Side-chain substitutions in a minibinder against a SnoaL-like domain-containing protein

The target is a SnoaL-like domain-containing protein from Actinomycetes, possibly a single domain of it.

Target sequence: MSHARISEALRALVFEPEPGLDLQQILDRYYAPDYTHRSDGKTQQRDEFTEMVARIRGEVTEGTVTVLDEIRSGDTYAERHTFHITLKDGSTQHREVTIFGTFTEDGRFRHLSETGFSIDPDETGYTIGE

Starting minibinder sequence: LREALRKLPDEELRAALSKAAIEAGGSSEIFAVIRGVRWFMRKKAESVPEGAQELRDLMIELILALEAGEEVDQAEEAARFNAVFERSR

In silico complex, binder last:
Amino acid sequence: MSHARISEALRALVFEPEPGLDLQQILDRYYAPDYTHRSDGKTQQRDEFTEMVARIRGEVTEGTVTVLDEIRSGDTYAERHTFHITLKDGSTQHREVTIFGTFTEDGRFRHLSETGFSIDPDETGYTIGE
Amino acid sequence: LREALRKLPDEELRAALSKAAIEAGGSSEIFAVIRGVRWFMRKKAESVPEGAQELRDLMIELILALEAGEEVDQAEEAARFNAVFERSR
Repeated sequence: MSHARISEALRALVFEPEPGLDLQQILDRYYAPDYTHRSDGKTQQRDEFTEMVARIRGEVTEGTVTVLDEIRSGDTYAERHTFHITLKDGSTQHREVTIFGTFTEDGRFRHLSETGFSIDPDETGYTIGE
Repeated sequence: LREALRKLPDEELRAALSKAAIEAGGSSEIFAVIRGVRWFMRKKAESVPEGAQELRDLMIELILALEAGEEVDQAEEAARFNAVFERSR
């Protein structure tokens, strides 16, 4: 009865990817083939999401994620976390994110919808879209 | 100094490598292996894998080369780190 966790997916995809695994192998472990990702009022199909993750992996040099809240009810999932990342130019982002979504029967994510904002200590840090 | 680096805890040493790579303008290959170091440290939380000291030595020598402004063969460095990761699988 195990299911995917967003914090673990982030670590596997971006922060601590296993050397030698290709991106699709990692994605298939956590995300359904028909996965959709909603952020900033827009919804990406799985191939668009994959391209975004590839870009993020090329920009982020290190990061951590800390889970604040995590709940599951049936196939509905929610996680609230913070993350701290350093980019190639040395700048940092510190964000708080709340995510709701659903699982497939095999415990992978079918859909995730996220909302987030920048938090201290870097209020002037890089924020995508500002 | 090599001596100061040897005294750092693993996470501080990895952070020092990240900083050196950023300042030197390191390639995506180097950042990929730095992230592999985090994977290694998380994996070893369950056991003490072979290669932990070798990994520290690789990080120290890479930091020293980057700080000195030496030309680094990034593919060769990545291969050295990946050999340690492979043995720890």

All structures and effects described here are computed predictions, and none has been confirmed by experiment.

The first variant changes R to Y at position 35, in helix 3 of the binder. The original arginine rests against target P17 and hydrogen-bonds to the backbone of target R57 and V60. Compared with the running best, at this point the starting design, the predicted binding is weaker. The variant cannot be placed on the target with confidence, so its contacts are unknown. A rigid aromatic ring may fit poorly where a flexible arginine reaches in to backbone carbonyls. The substitution is dropped.

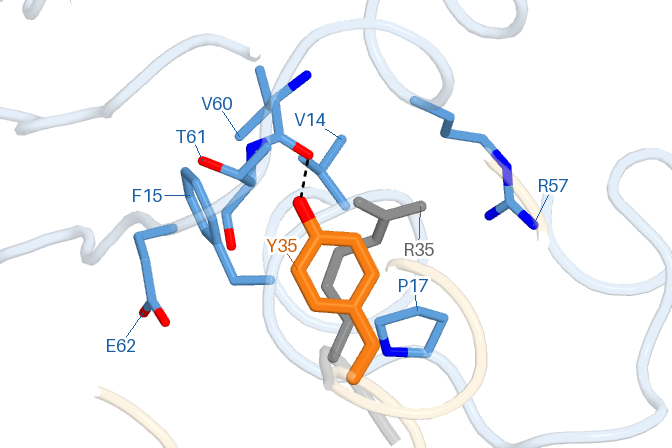
R to Y at binder position 35 near target P17, R57 and V60, with the old side chain in gray, the new one in orange and target residues in blue. Dashes in these pictures mark polar contacts in a single prediction; a bond that most other predictions lack is treated as absent in the text.

The next variant changes R to T at position 35, replacing the same arginine that meets target P17, R57 and V60. This variant and the running best are predicted to bind about equally. Threonine keeps the contact with P17 but loses the backbone hydrogen bonds, while binder S28 gains a hydrogen bond to target K88. A small residue is perhaps easier to accommodate than tyrosine, and the new bond may offset the loss. R35 is retained.

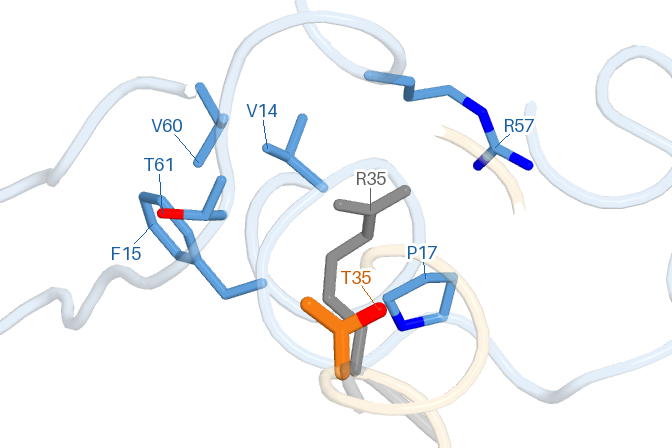
R to T at binder position 35, with target P17, R57 and V60.

Also in helix 3, R is changed to W at position 38. This arginine lies against target E16, forms a salt bridge with it and hydrogen-bonds to the backbone of target G63. The modelled interaction keeps roughly the strength of the running best. Tryptophan still lies against E16 and now hydrogen-bonds to it, presumably through the indole NH, which may compensate for the lost salt bridge and backbone bond. With no gain, the arginine stays.

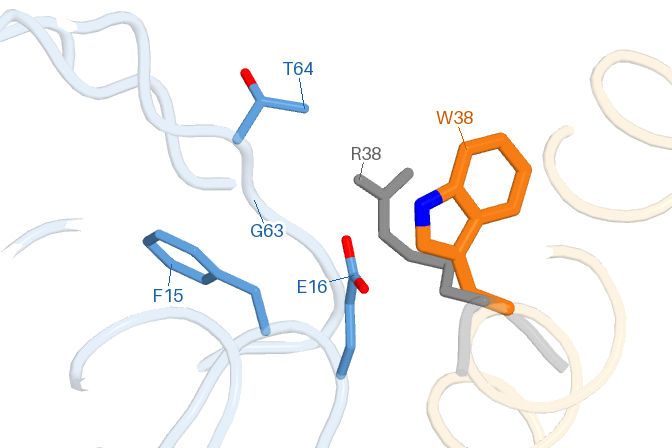
R to W at binder position 38, with target E16 and G63.

The neighboring substitution is W to K at position 39, where the tryptophan covers P17, E18 and P19 in a target loop. With lysine in place, the binder is predicted to underperform the running best. No reliable binding arrangement emerges. A plausible reading is that a slender lysine lacks the flat face that covers this proline-rich loop, and that a positive charge alone is insufficient despite the nearby glutamates. It is not kept.

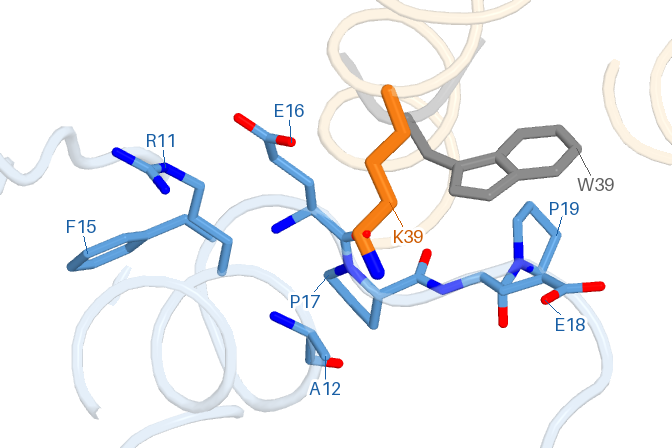
W to K at binder position 39, with the variant laid onto the earlier design's pose beside target E16, P17, E18 and P19.

Another variant changes W to R at position 39, again removing the ring that lies over target P17, E18 and P19. This substitution is best described as neutral for predicted binding. Arginine contacts target E16 and E18 and forms a salt bridge with E18, but it gives up both prolines and approaches the like charge of target R29. Elsewhere, binder S28 comes against target G58. These gains and losses may cancel, with the flat guanidinium group standing in for a ring better than lysine's amine does. W39 remains.

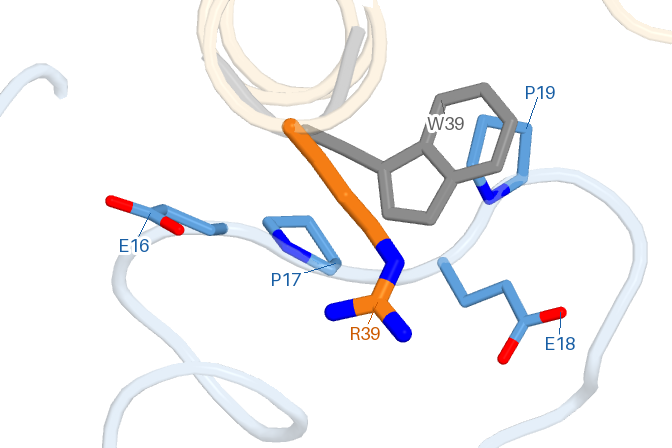
W to R at binder position 39, with target E16, P17, E18 and P19.

In helix 5 of the binder, F is changed to R at position 85. The phenylalanine sits against target P19. Relative to the running best, computed binding is weaker, and the placement of the variant is too uncertain to assign contacts. Aromatic rings pair well with proline, so trading this nonpolar contact for a charged, flexible side chain is the likely cost. F85 is retained.

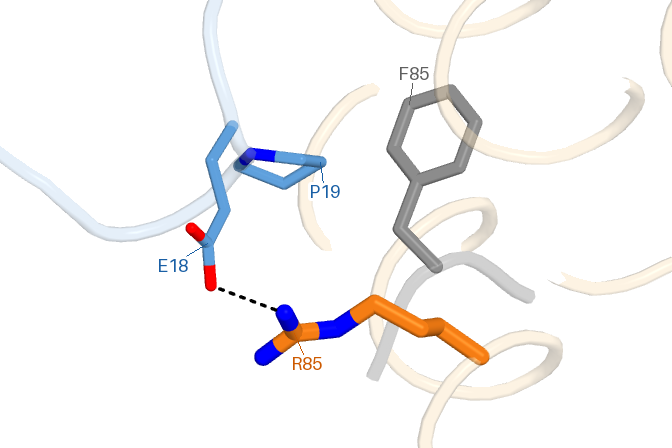
F to R at binder position 85, with target E18 and P19.

Back in helix 3, G is changed to V at position 36. The glycine only grazes target P17 and P19. The variant and the running best are expected to bind much the same. Valine makes a nonpolar contact with P19, and binder S28 picks up a hydrogen bond to target K88. There seems to be room for a small branched side chain, although the contacts do not explain why the additions bring no benefit. The substitution is not carried forward.

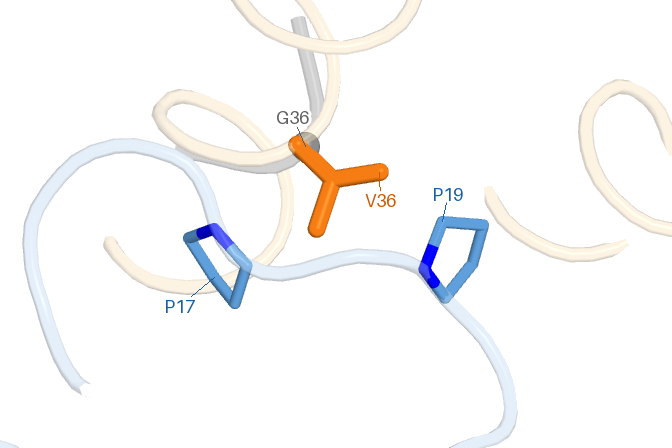
G to V at binder position 36, with target P17 and P19.

In helix 2, S is changed to K at position 18. The serine hydrogen-bonds to E62, on a strand of the target. The predicted interaction loses strength against the running best, and the variant finds no well-defined position on the target. Although lysine complements glutamate in charge, it may be too long for a gap that a short hydroxyl side chain already spans. S18 stays.

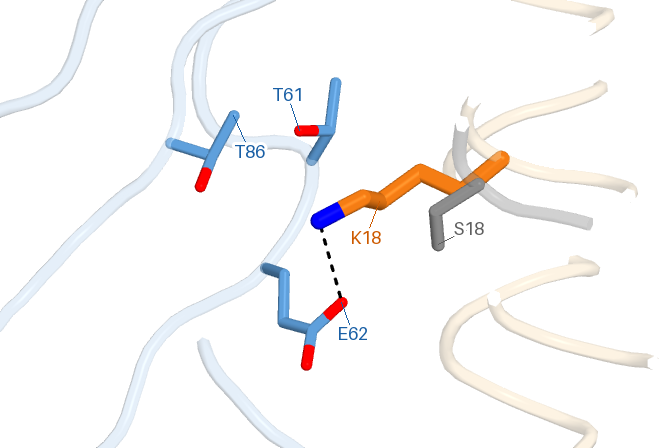
S to K at binder position 18, with target T61, E62 and T86.

The following variant changes W to Y at position 39, replacing the tryptophan over target P17, E18 and P19. With tyrosine in place, the binder is predicted to outbind the running best by a wide margin. Tyrosine preserves those contacts, extends them to target E16 and adds a hydrogen bond to E18. Elsewhere, binder S18 settles against target E62, binder S28 hydrogen-bonds to target K88, and binder R35 loses its contact with target P17. Tyrosine probably suits this loop of alternating glutamates and prolines because it offers both a ring for the prolines and a hydroxyl for a carboxylate. This variant becomes the running best.

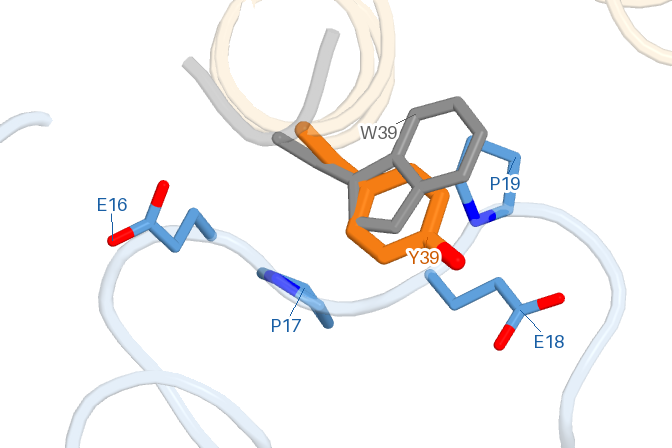
W to Y at binder position 39, with target E16, P17, E18 and P19.

On that background, Y is changed to Q at position 39. The tyrosine spans target E16 through P19 and hydrogen-bonds to E18. The substitution counts as a large loss for predicted binding. Glutamine touches the same stretch of loop but makes no hydrogen bond to E18, and a new contact between binder R35 and target T61 does not make up the difference. Reaching these residues is evidently not enough, and the advantage of tyrosine probably lies in having the ring and the hydrogen bond together. Y39 is kept.

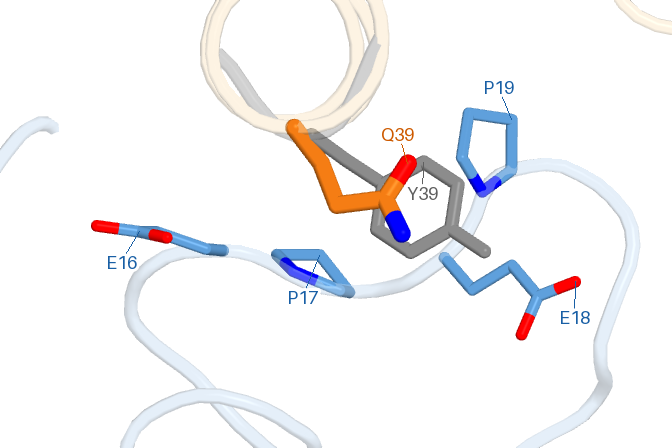
Y to Q at binder position 39, with target E16, P17, E18 and P19.

Next, R is changed to F at position 38. In the current running best, this arginine lies against target E16, hydrogen-bonds to the backbone of target G63 and makes its salt bridge with target E62. Against the running best, predicted binding is far weaker, and no dependable model of the complex results. Unlike arginine and tryptophan, phenylalanine has no side-chain hydrogen-bond donor to offer this acidic patch. That could explain the difference, although tryptophan was tested before Y39 was present, so the comparison is imperfect. R38 stays.

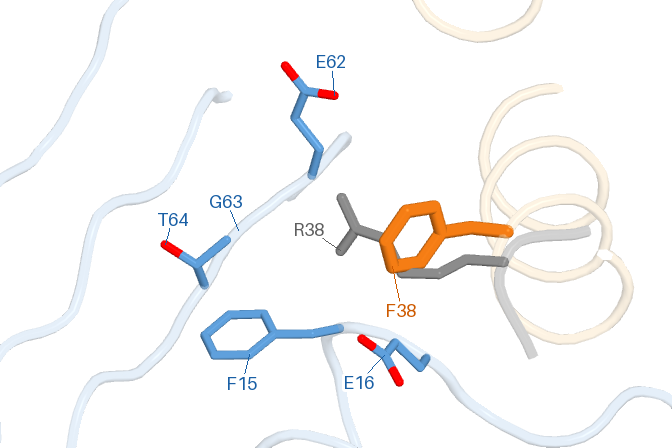
R to F at binder position 38, with target E16, E62 and G63.

Another variant changes R to Q at position 35. Here the arginine hydrogen-bonds to the backbone of target V14, R57 and V60 and lies against target F15. The variant is predicted to bind far more weakly than the running best. Glutamine replaces these contacts with a hydrogen bond to the backbone of target T61, and binder Y39 loses touch with target E16. The shorter, neutral side chain probably cannot tie the separate target segments together. Since threonine was tolerated in the starting design, this reliance on arginine may be particular to the arrangement adopted with Y39. R35 is retained.

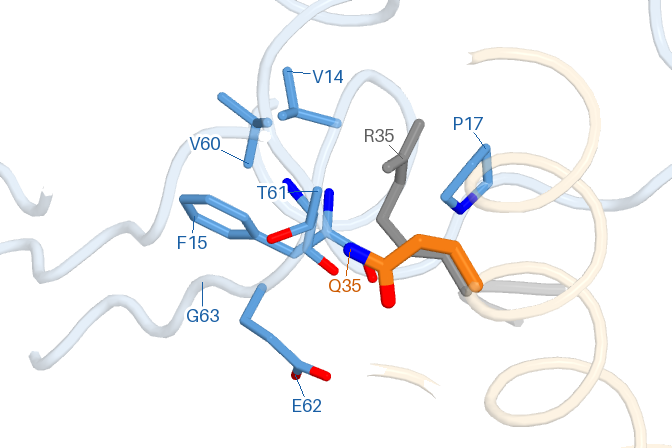
R to Q at binder position 35, with target V14, F15, V60 and T61.

In helix 2, I is changed to R at position 22. In the running best, the isoleucine leans on target T61. The modelled interaction gains strength over the running best. Arginine maintains that contact, adds a hydrogen bond to T61 and reaches target T86. These strand threonines offer both methyl and hydroxyl groups, and so probably suit a long side chain with an aliphatic stem and a polar tip. The variant, carrying R22 and Y39, becomes the running best.

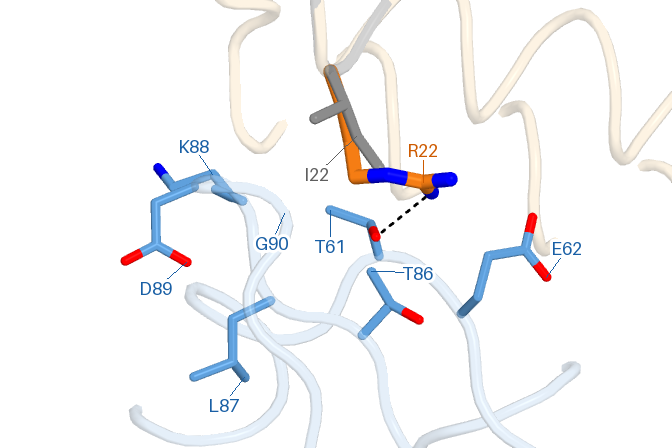
I to R at binder position 22, with target T61 and T86.

In helix 4, L is changed to S at position 64. The leucine makes no consistent contact with the target. With serine in place, the binder appears to match the running best in predicted binding. Serine does not engage the target either, as expected for a site away from the interface. The leucine is kept.

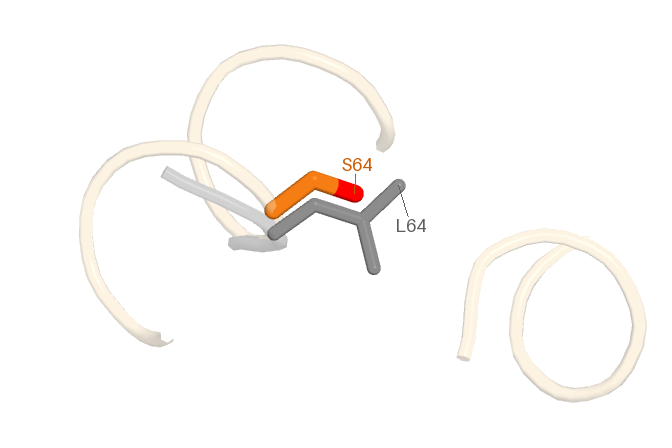
L to S at binder position 64, with no target residue near enough to be drawn.

In helix 3, A is changed to L at position 32. The alanine has no persistent contact with the target. The substitution amounts to a gain for predicted binding. Leucine only brushes target P17 and R57, so direct contacts do little to explain the result. It may fill space at the edge of the interface or steady the helix that carries binder R35, R38 and Y39. L32 joins R22 and Y39 in the running best.

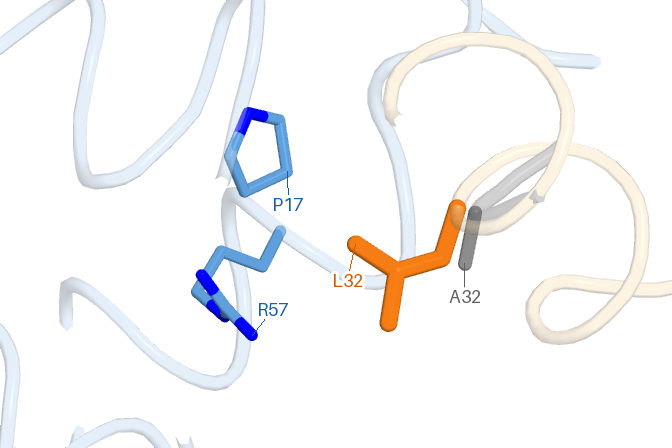
A to L at binder position 32, with target P17 and R57.

At the binder's C-terminus, R is changed to E at position 89. This loop arginine makes only marginal contact with target G20. Compared with the running best, predicted binding is essentially equivalent. Glutamate has no lasting contact with the target, while binder R35 regains its contact with target P17. The tolerance of a charge reversal suggests that this terminal residue contributes little. The substitution is not adopted.

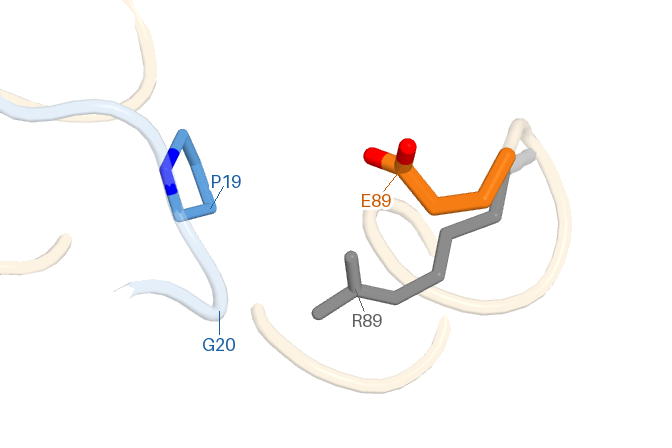
R to E at binder position 89, with target P19 and G20.

A further variant changes R to Q at position 89, replacing the same arginine at the fringe of target G20. The variant and the running best are again predicted to bind about equally. Glutamine just skims target P19. Positive, negative and neutral side chains thus fare alike here, probably because none engages the loop closely. R89 remains.

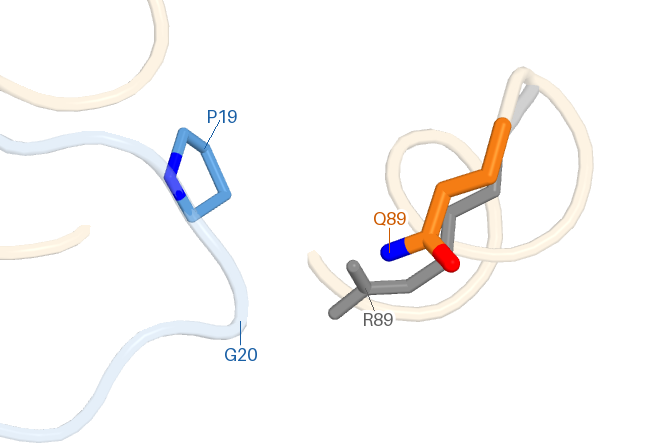
R to Q at binder position 89, with target P19 and G20.

In helix 5, S is changed to A at position 88. The serine has no regular partner on the target. The computed interaction stays at about the strength of the running best. Alanine also lacks a partner, so the lost hydroxyl apparently has no role in the interface. S88 is retained.

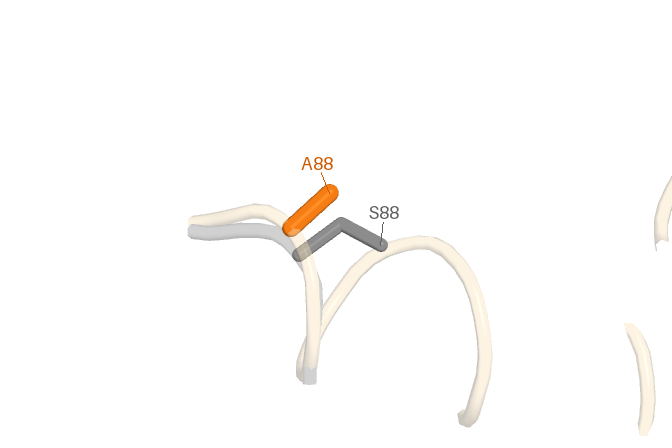
S to A at binder position 88, with no target residue near enough to be drawn.

The best design overall carries three substitutions: I to R at position 22, A to L at position 32 and W to Y at position 39. It is predicted to bind far better than the starting design, and its interface is modelled with confidence.

Final minibinder sequence: LREALRKLPDEELRAALSKAAREAGGSSEIFLVIRGVRYFMRKKAESVPEGAQELRDLMIELILALEAGEEVDQAEEAARFNAVFERSR

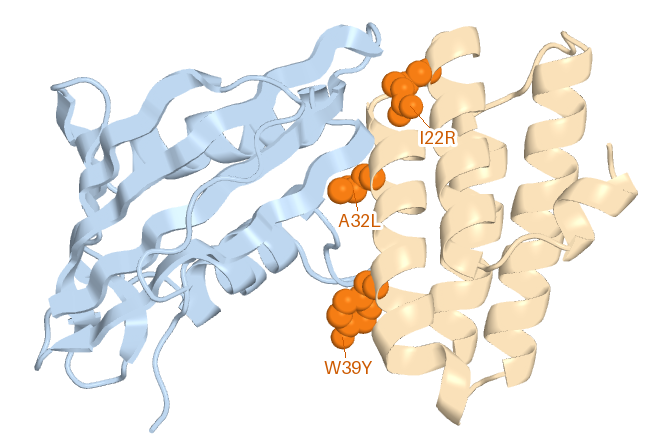
The whole final complex, with the target in pale blue, the binder in pale orange and the side chains that differ from the start as orange spheres.

The predictions favor a binder that engages both the target loop from E16 to P19 and the strand around T61 and E62, chiefly through helix 3. At the loop, they favor tyrosine at binder position 39, combining a ring for the prolines with a hydrogen bond to target E18, and phenylalanine at position 85 against target P19. Alongside Y39, they favor arginine at position 35 to reach the backbone of target V14, R57 and V60, and a hydrogen-bond donor such as arginine at position 38, between target E16 and E62. On the strand, a small polar residue at position 18 suits target E62, and a long, polar-tipped one at position 22 suits target T61 and T86. Leucine is preferred to alanine at position 32, for reasons that remain unclear.

The final model also has salt bridges from binder R14 to target E62 and from binder R42 to target E16, while binder S28 and F31 both meet target K88, but none of these binder positions was varied. Positions 64, 88 and 89 are indifferent to the substitutions tried, and position 36 tolerates valine. The predictions argue against tyrosine or glutamine at position 35, phenylalanine at 38, and lysine or glutamine at 39. They also disfavor adding positive charge merely because the site is acidic: lysine at position 18 and arginine at 85 both weaken modelled binding, whereas the arginine that helps, at position 22, pairs with uncharged threonines.